A site that mixes exposed hydrocarbon with polar groups poses a double problem: a binder must cover the greasy patches without leaving nearby charges and hydrogen-bonding groups stranded. The DUF2922 domain-containing protein from Clostridia offered such a site to an antibody Fv.

Target sequence: MEYTLSMTFLTEAGEKSTLSISGVKSTLTKDEVNTLMDTIISKNIFLTNSGDLVKKSGAQLTQREVTKYEVA

Starting Fv: VH: EVQLLESGGGLVQPGGSLRLSCAASGFDLSVFLMTWVRQAPGKGLEWVSSIFPVLNMIYYADSVKGRFTISRDNSKNTLYLQMNSLRAEDTAVYYCAKINILNSPIPSNNLWGRGTLVTVSS VL: DIQMTQSPSSLSASVGDRVTITCRASQSISSYLNWYQQKPGKAPKLLIYAASNLQSGVPSRFSGSGSGTDFTLTISSLQPEDFATYYCQQTYSFELTFGQGTKLEIK

Predicted structure:
Amino acid sequence: MEYTLSMTFLTEAGEKSTLSISGVKSTLTKDEVNTLMDTIISKNIFLTNSGDLVKKSGAQLTQREVTKYEVA
Amino acid sequence: EVQLLESGGGLVQPGGSLRLSCAASGFDLSVFLMTWVRQAPGKGLEWVSSIFPVLNMIYYADSVKGRFTISRDNSKNTLYLQMNSLRAEDTAVYYCAKINILNSPIPSNNLWGRGTLVTVSS
Amino acid sequence: DIQMTQSPSSLSASVGDRVTITCRASQSISSYLNWYQQKPGKAPKLLIYAASNLQSGVPSRFSGSGSGTDFTLTISSLQPEDFATYYCQQTYSFELTFGQGTKLEIK
């Protein structure tokens, strides 16, 4: 089971930008995600082609499960 | 202005303990994946431990699990590695690093300290 | 944990050669892979992040490709300053394992 956190922000120019982290715990809380996103904005950690990240737009935790079948 | 500086290395006997420090300046370590990586003399890089403080996530290599503890002091913006029950095979230069873990073309600084030498010898 | 296997362990090449170093993951890691260069006595230097993205300040003769389990670092025309040891590192999990390294030597 593998979990990916995807965080979507608005840039200064009004464009959406998404940052994804693989391997996060399945038990991420709303508070943990909000704190991370708020700090990314307040510390101005990333510069994009459309400016700084200035507002939270969304976040999701995606679970992936892969079943492989031997064939031959 | 952005840098990592390791300290606390030295000579210790097998079974002994050391605490390594990594002082971060120019950024808040709590919102990044911070890691300890070691390199034995003449050998390759070996991941030791990771912490992502704001997400409360901590991981250890099997070779150090139960003996080493990664931690931080927010007030000092400093990462620690407590190393107990040291063995000769723990002899290495220990690096503190901020590692880019995104799957995006957006640049993120990947930052390494200069390393601190730990020698475990009788 | 995810094991990273590099090939070859060492390589001799001449200035101007095209060099290819490979890295295989024990499971799919999507594109979560970094490539590093390390010279003696120095900390590693990031060359490629997320499998194919060139780090700022790294010459364009370096390139990365691959996804899933098989990854390649290519130096298109080897320069004297490129003789070093190269490492891959997966970032798919927070157990950030490295390949064993590839030492690139002058022929």

Residues are numbered sequentially along each chain, and antibody positions carry the label VH or VL. All structures and binding effects described here were computed, and none was measured.

On the target, strand residues L19 and I21, helix residue L36 and loop residues I45 and F46 formed a nonpolar surface, bordered by polar S20, S22, K25 and E32. The starting Fv set CDR-H1 and CDR-H2 against the helix and neighboring loops, CDR-H3 across L19, I21 and F46, and VL near E2 and S22. Each candidate carried a single replacement and was compared with the reference, the best design up to that point.

## Candidate 1: VH N56S

With VH N56S, predicted affinity fell sharply. The asparagine, in CDR-H2, had formed a hydrogen bond to E32 on the target's helix, whereas the serine variant yielded no reliable model of the complex. Serine can also donate a hydrogen bond, but its shorter side chain may not have reached the carboxylate.

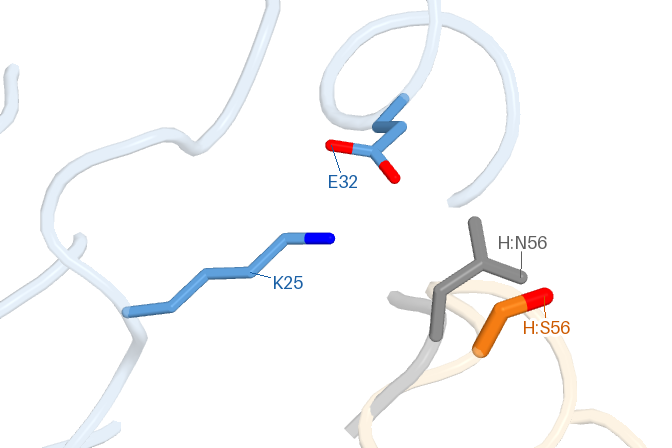
VH N56S near target K25 and E32, with the old side chain in gray, the new one in orange and target residues in blue. Each close-up shows one of several predicted models, with close polar atoms joined by dashes; some don't hold up in repeat predictions, and the text doesn't count them.

## Candidate 2: VH F52S

VH F52S came out far behind in the prediction. The CDR-H2 phenylalanine had lain against target I21 and L36, bridging strand and helix. With serine, the Fv could not be placed with confidence, probably because a small hydroxyl side chain left that hydrophobic surface uncovered.

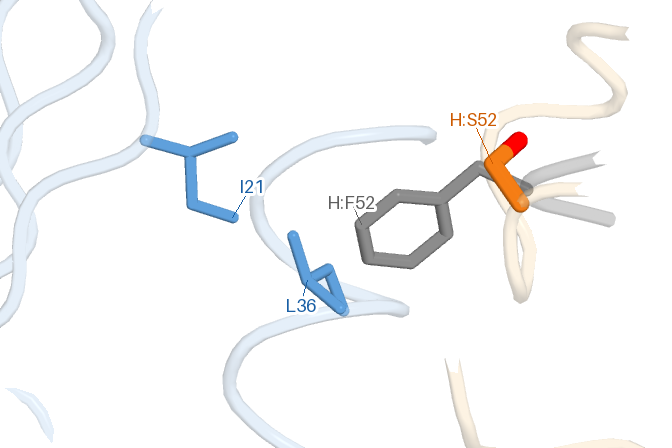
VH F52S beside target I21 and L36.

## Candidate 3: VH V31L

The VH V31L candidate was expected to be a much weaker binder. Valine in CDR-H1 had rested on target T39, and no dependable binding geometry emerged for leucine. Both are nonpolar, so shape was the likely difficulty: the longer side chain may have crowded the helix.

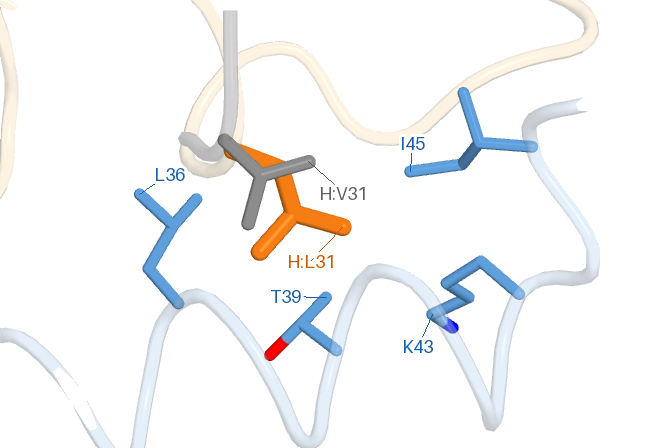
VH V31L, laid onto the earlier design's pose, with target L36, T39, K43 and I45.

## Candidate 4: VH N56L

Predicted affinity dropped steeply with VH N56L. Leucine is close to asparagine in size but cannot supply its hydrogen bond to target E32, and the complex was again poorly defined. Taken with the serine result, this suggested that the position needed both reach and a polar donor.

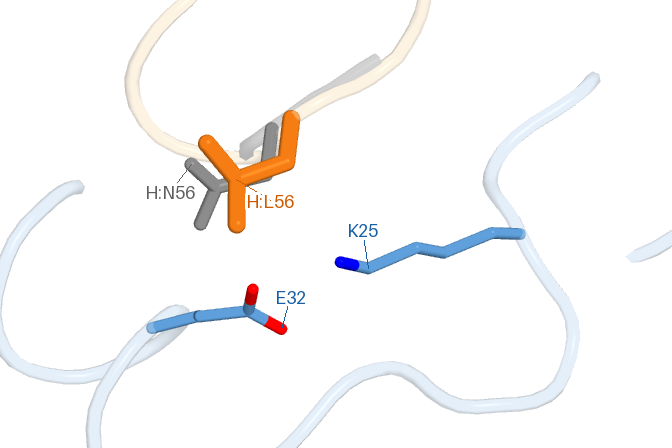
VH N56L next to target K25 and E32.

## Candidate 5: VH S104Y

VH S104Y came out behind in the prediction. The CDR-H3 serine had only grazed target L19, and the tyrosine variant settled into no trustworthy arrangement. With little contact to lose, the cost may have come from accommodating a bulky ring or from a change in loop shape.

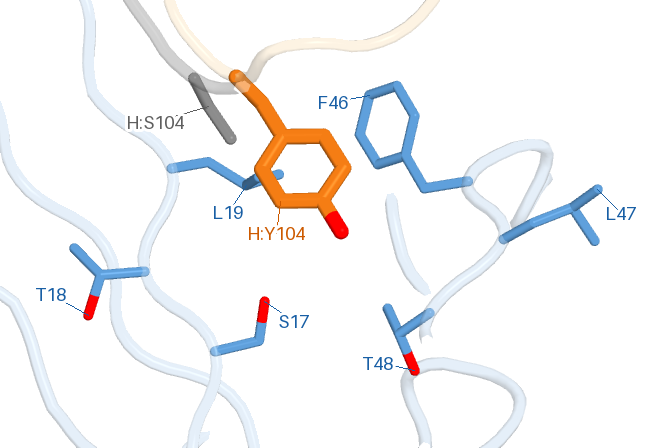
VH S104Y by target S17, T18, L19, F46, L47 and T48.

## Candidate 6: VH L102Y

Predicted affinity rose with VH L102Y, which became the reference. Leucine in CDR-H3 had touched target L19, I21 and F46; tyrosine kept these and extended to M7 and I40, apparently filling the hydrophobic surface more completely. Elsewhere, VH V31 gained contact with target L36 and I45, and VH D28 with K43, while VH S108 left F46.

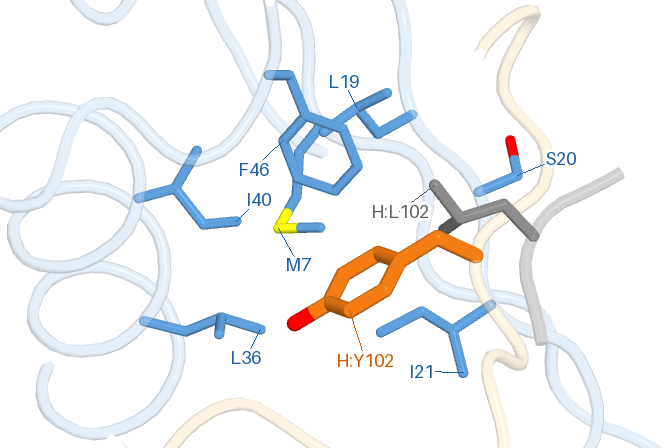
VH L102Y among target M7, L19, I21, I40 and F46.

## Candidate 7: VH Y102R

VH Y102R fell far behind the new reference in the prediction. The tyrosine's contacts, from target M7 to F46, were all with nonpolar residues, and arginine produced no credible complex. Its charged guanidinium group would presumably have had to shed water with no acidic partner to compensate.

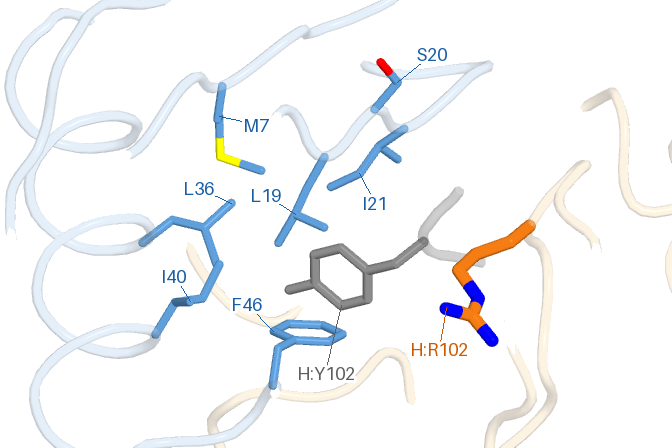
VH Y102R, superposed on the earlier design's pose, with target M7, L19, I21, I40 and F46.

## Candidate 8: VH L55D

A much weaker binder was expected from VH L55D. The CDR-H2 leucine had nestled against target L28, E32 and L36, its backbone hydrogen-bonded to K25. Aspartate merely brushed E32, and the contacts of VH V31 with L36 and VH Y102 with I40 also disappeared. Lost hydrophobic cover and repulsion between carboxylates were both plausible causes.

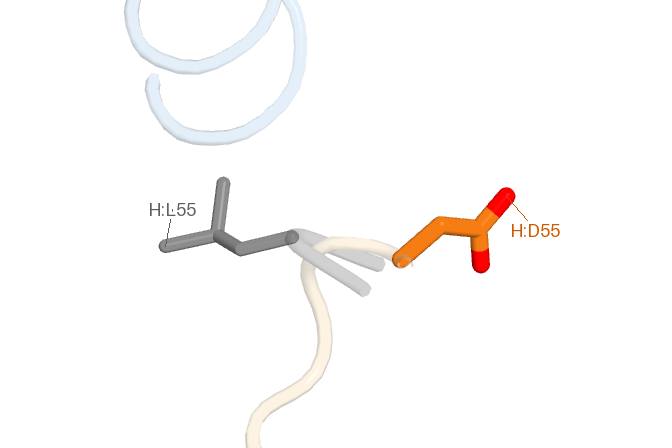
VH L55D, with the old binder laid onto the new pose and no target residue close enough to be drawn.

## Candidate 9: VL Y92I

VL Y92I came out ahead in the prediction and was carried forward alongside VH L102Y. The CDR-L3 tyrosine had touched target E2 and made a backbone hydrogen bond to S22. Isoleucine kept only the E2 contact, and VH Y102 drew away from target I40. These contact changes did not explain the gain.

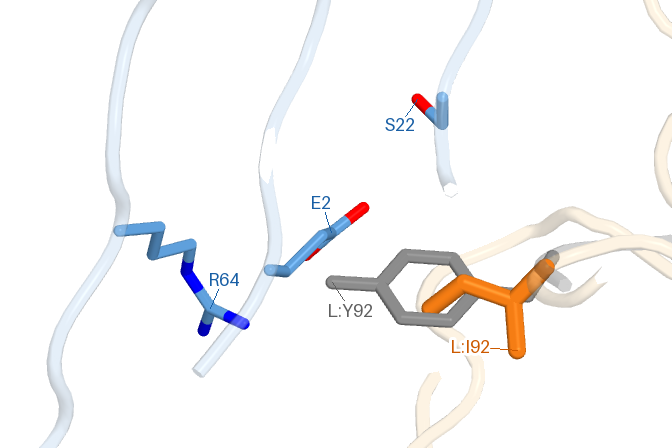
VL Y92I near target E2, S22 and R64.

## Candidate 10: VH L55I

Predicted affinity fell a long way with VH L55I. Isoleucine preserved leucine's contacts with target L28, E32 and L36 and the backbone bond to K25, but neighboring VH N56 lost its hydrogen bond to E32. Branching closer to the backbone may have nudged the loop. As with aspartate, the effect spread beyond the replaced residue.

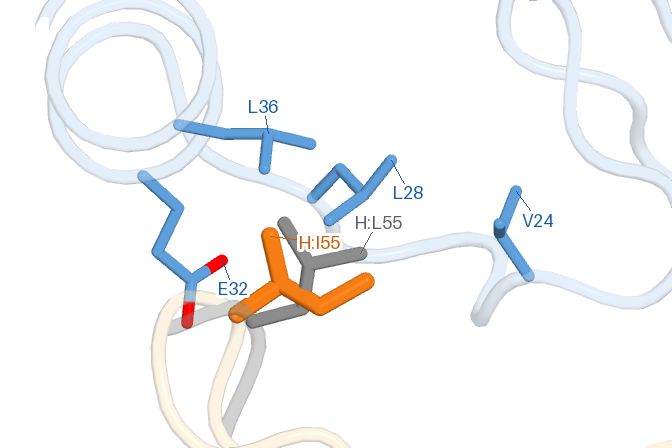
VH L55I against target V24, L28, E32 and L36.

## Candidate 11: VH I106M

VH I106M left predicted affinity essentially unchanged, and the reference was retained. Isoleucine in CDR-H3 had leaned on target F46, while methionine reached both F46 and L47. The position seemed to accept either nonpolar side chain, and the added contact brought no evident benefit.

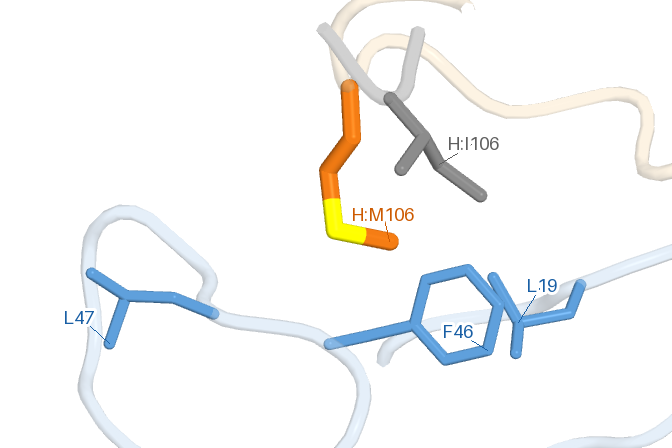
VH I106M alongside target L19, F46 and L47.

## Candidate 12: VH M57N

With VH M57N, the Fv was expected to bind far more weakly. Methionine had lain along target V24 and K25, whereas asparagine scarcely reached K25. VH L55 lost its hold on K25 and L28, and VH N56 its bond to E32, although VH V54 gained contact with T39. The long nonpolar side chain had probably helped to seat all of CDR-H2.

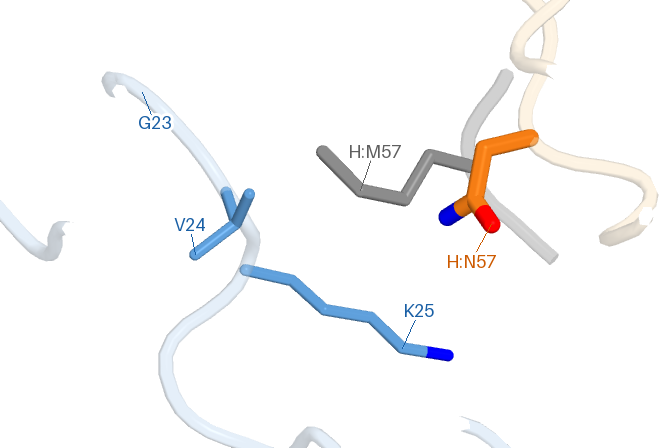
VH M57N at the target loop formed by G23, V24 and K25.

## Candidate 13: VH Y102D

VH Y102D trailed the reference by a wide margin in the prediction. In that reference, the tyrosine sat against target I21 and F46; with aspartate, the binding mode was uncertain. A short carboxylate offers little hydrophobic surface and is costly to bury, so negative charge appeared to suit this spot no better than arginine had.

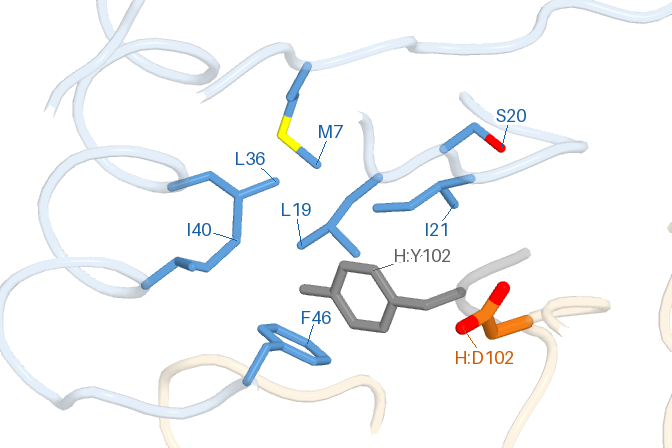
VH Y102D, overlaid on the earlier design's pose, with target M7, L19, I21, I40 and F46.

## Candidate 14: VH I101K

VH I101K raised predicted affinity and joined the two earlier replacements in the reference. Isoleucine in CDR-H3 had simply touched target I21. Lysine kept that contact and added hydrogen bonds to the backbone and side chain of S22, while VL Y32 gave up its own bond to S22. VH Y102 regained target I40, and VL F94 reached V24. Lysine probably suited this boundary because its hydrocarbon stem could cover I21 while its amine found polar partners.

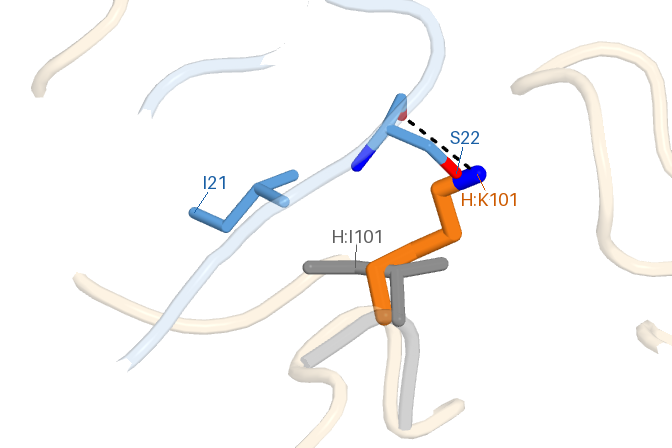
VH I101K with target I21 and S22.

## Candidate 15: VH Y102K

Predicted affinity fell heavily with VH Y102K. Tyrosine had been surrounded by target M7, L19, I21, I40 and F46, and the lysine variant gave no convincing complex. Although lysine had helped one position earlier in the chain, these nonpolar neighbors presumably offered its amine nothing comparable to S22.

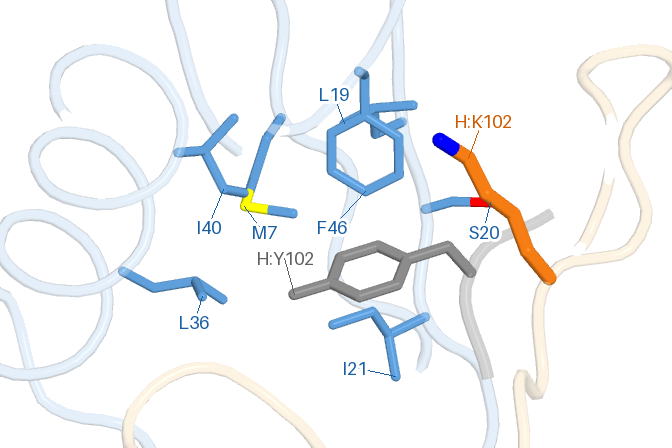
VH Y102K, placed on the earlier design's pose, amid target M7, L19, I21, I40 and F46.

## Candidate 16: VH Y102F

VH Y102F was expected to be a far weaker binder, and tyrosine stayed. Phenylalanine touched the same target residues, M7, L19, I21, I40 and F46, and VL I92 even gained a backbone hydrogen bond to S22. The comparison pointed to the tyrosine hydroxyl, but no hydrogen bond was identified for that group, so the contacts left the loss unexplained.

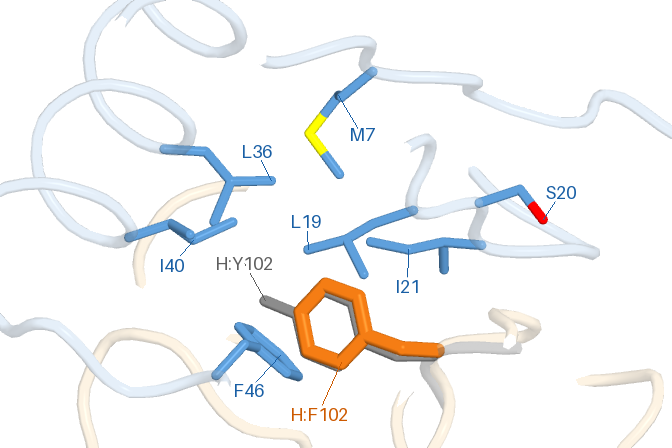
VH Y102F facing target M7, L19, I21, I40 and F46.

## The design and its site

The best design combined VH I101K/L102Y with VL Y92I. It came out far ahead of the starting Fv in the prediction, with a confidently modelled interface.

Final Fv: VH: EVQLLESGGGLVQPGGSLRLSCAASGFDLSVFLMTWVRQAPGKGLEWVSSIFPVLNMIYYADSVKGRFTISRDNSKNTLYLQMNSLRAEDTAVYYCAKINKYNSPIPSNNLWGRGTLVTVSS VL: DIQMTQSPSSLSASVGDRVTITCRASQSISSYLNWYQQKPGKAPKLLIYAASNLQSGVPSRFSGSGSGTDFTLTISSLQPEDFATYYCQQTISFELTFGQGTKLEIK

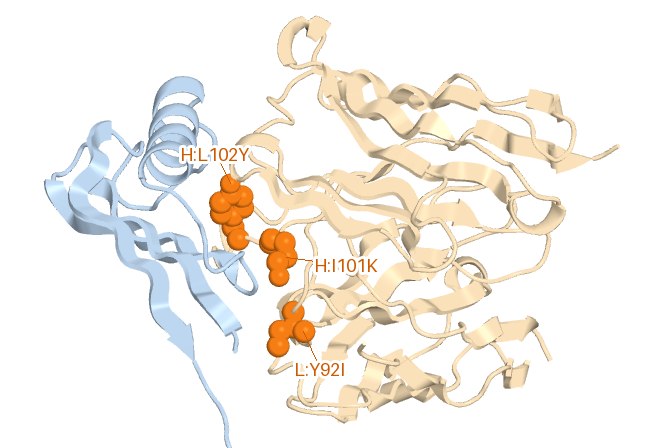
The whole final complex, with the target in pale blue, the binder in pale orange and side chains that differ from the start as orange spheres.

The predictions favored closely fitted hydrophobic cover with polar groups at its margins. VH 102 did best as tyrosine, spanning target M7, L19, I21, I40 and F46. Beside it, lysine at VH 101 linked target I21 to S22. VH N103 hydrogen-bonded to target S20 and VL F94 covered I21, G23 and V24, though neither was varied. Isoleucine was preferred to tyrosine at VL 92 for unclear reasons, and VH 106 accepted isoleucine or methionine.

Around the target's helix, the predictions favored the original side chains: compact valine at VH 31, aromatic phenylalanine at VH 52, leucine at VH 55, methionine at VH 57, and asparagine at VH 56 as a donor to E32. They argued against charge at VH 102, aspartate at VH 55, small polar residues at VH 52 or 57, and added bulk at VH 31 or 104. Even close substitutes, isoleucine at VH 55 and phenylalanine at VH 102, were best avoided, since touching the same target residues did not preserve predicted affinity.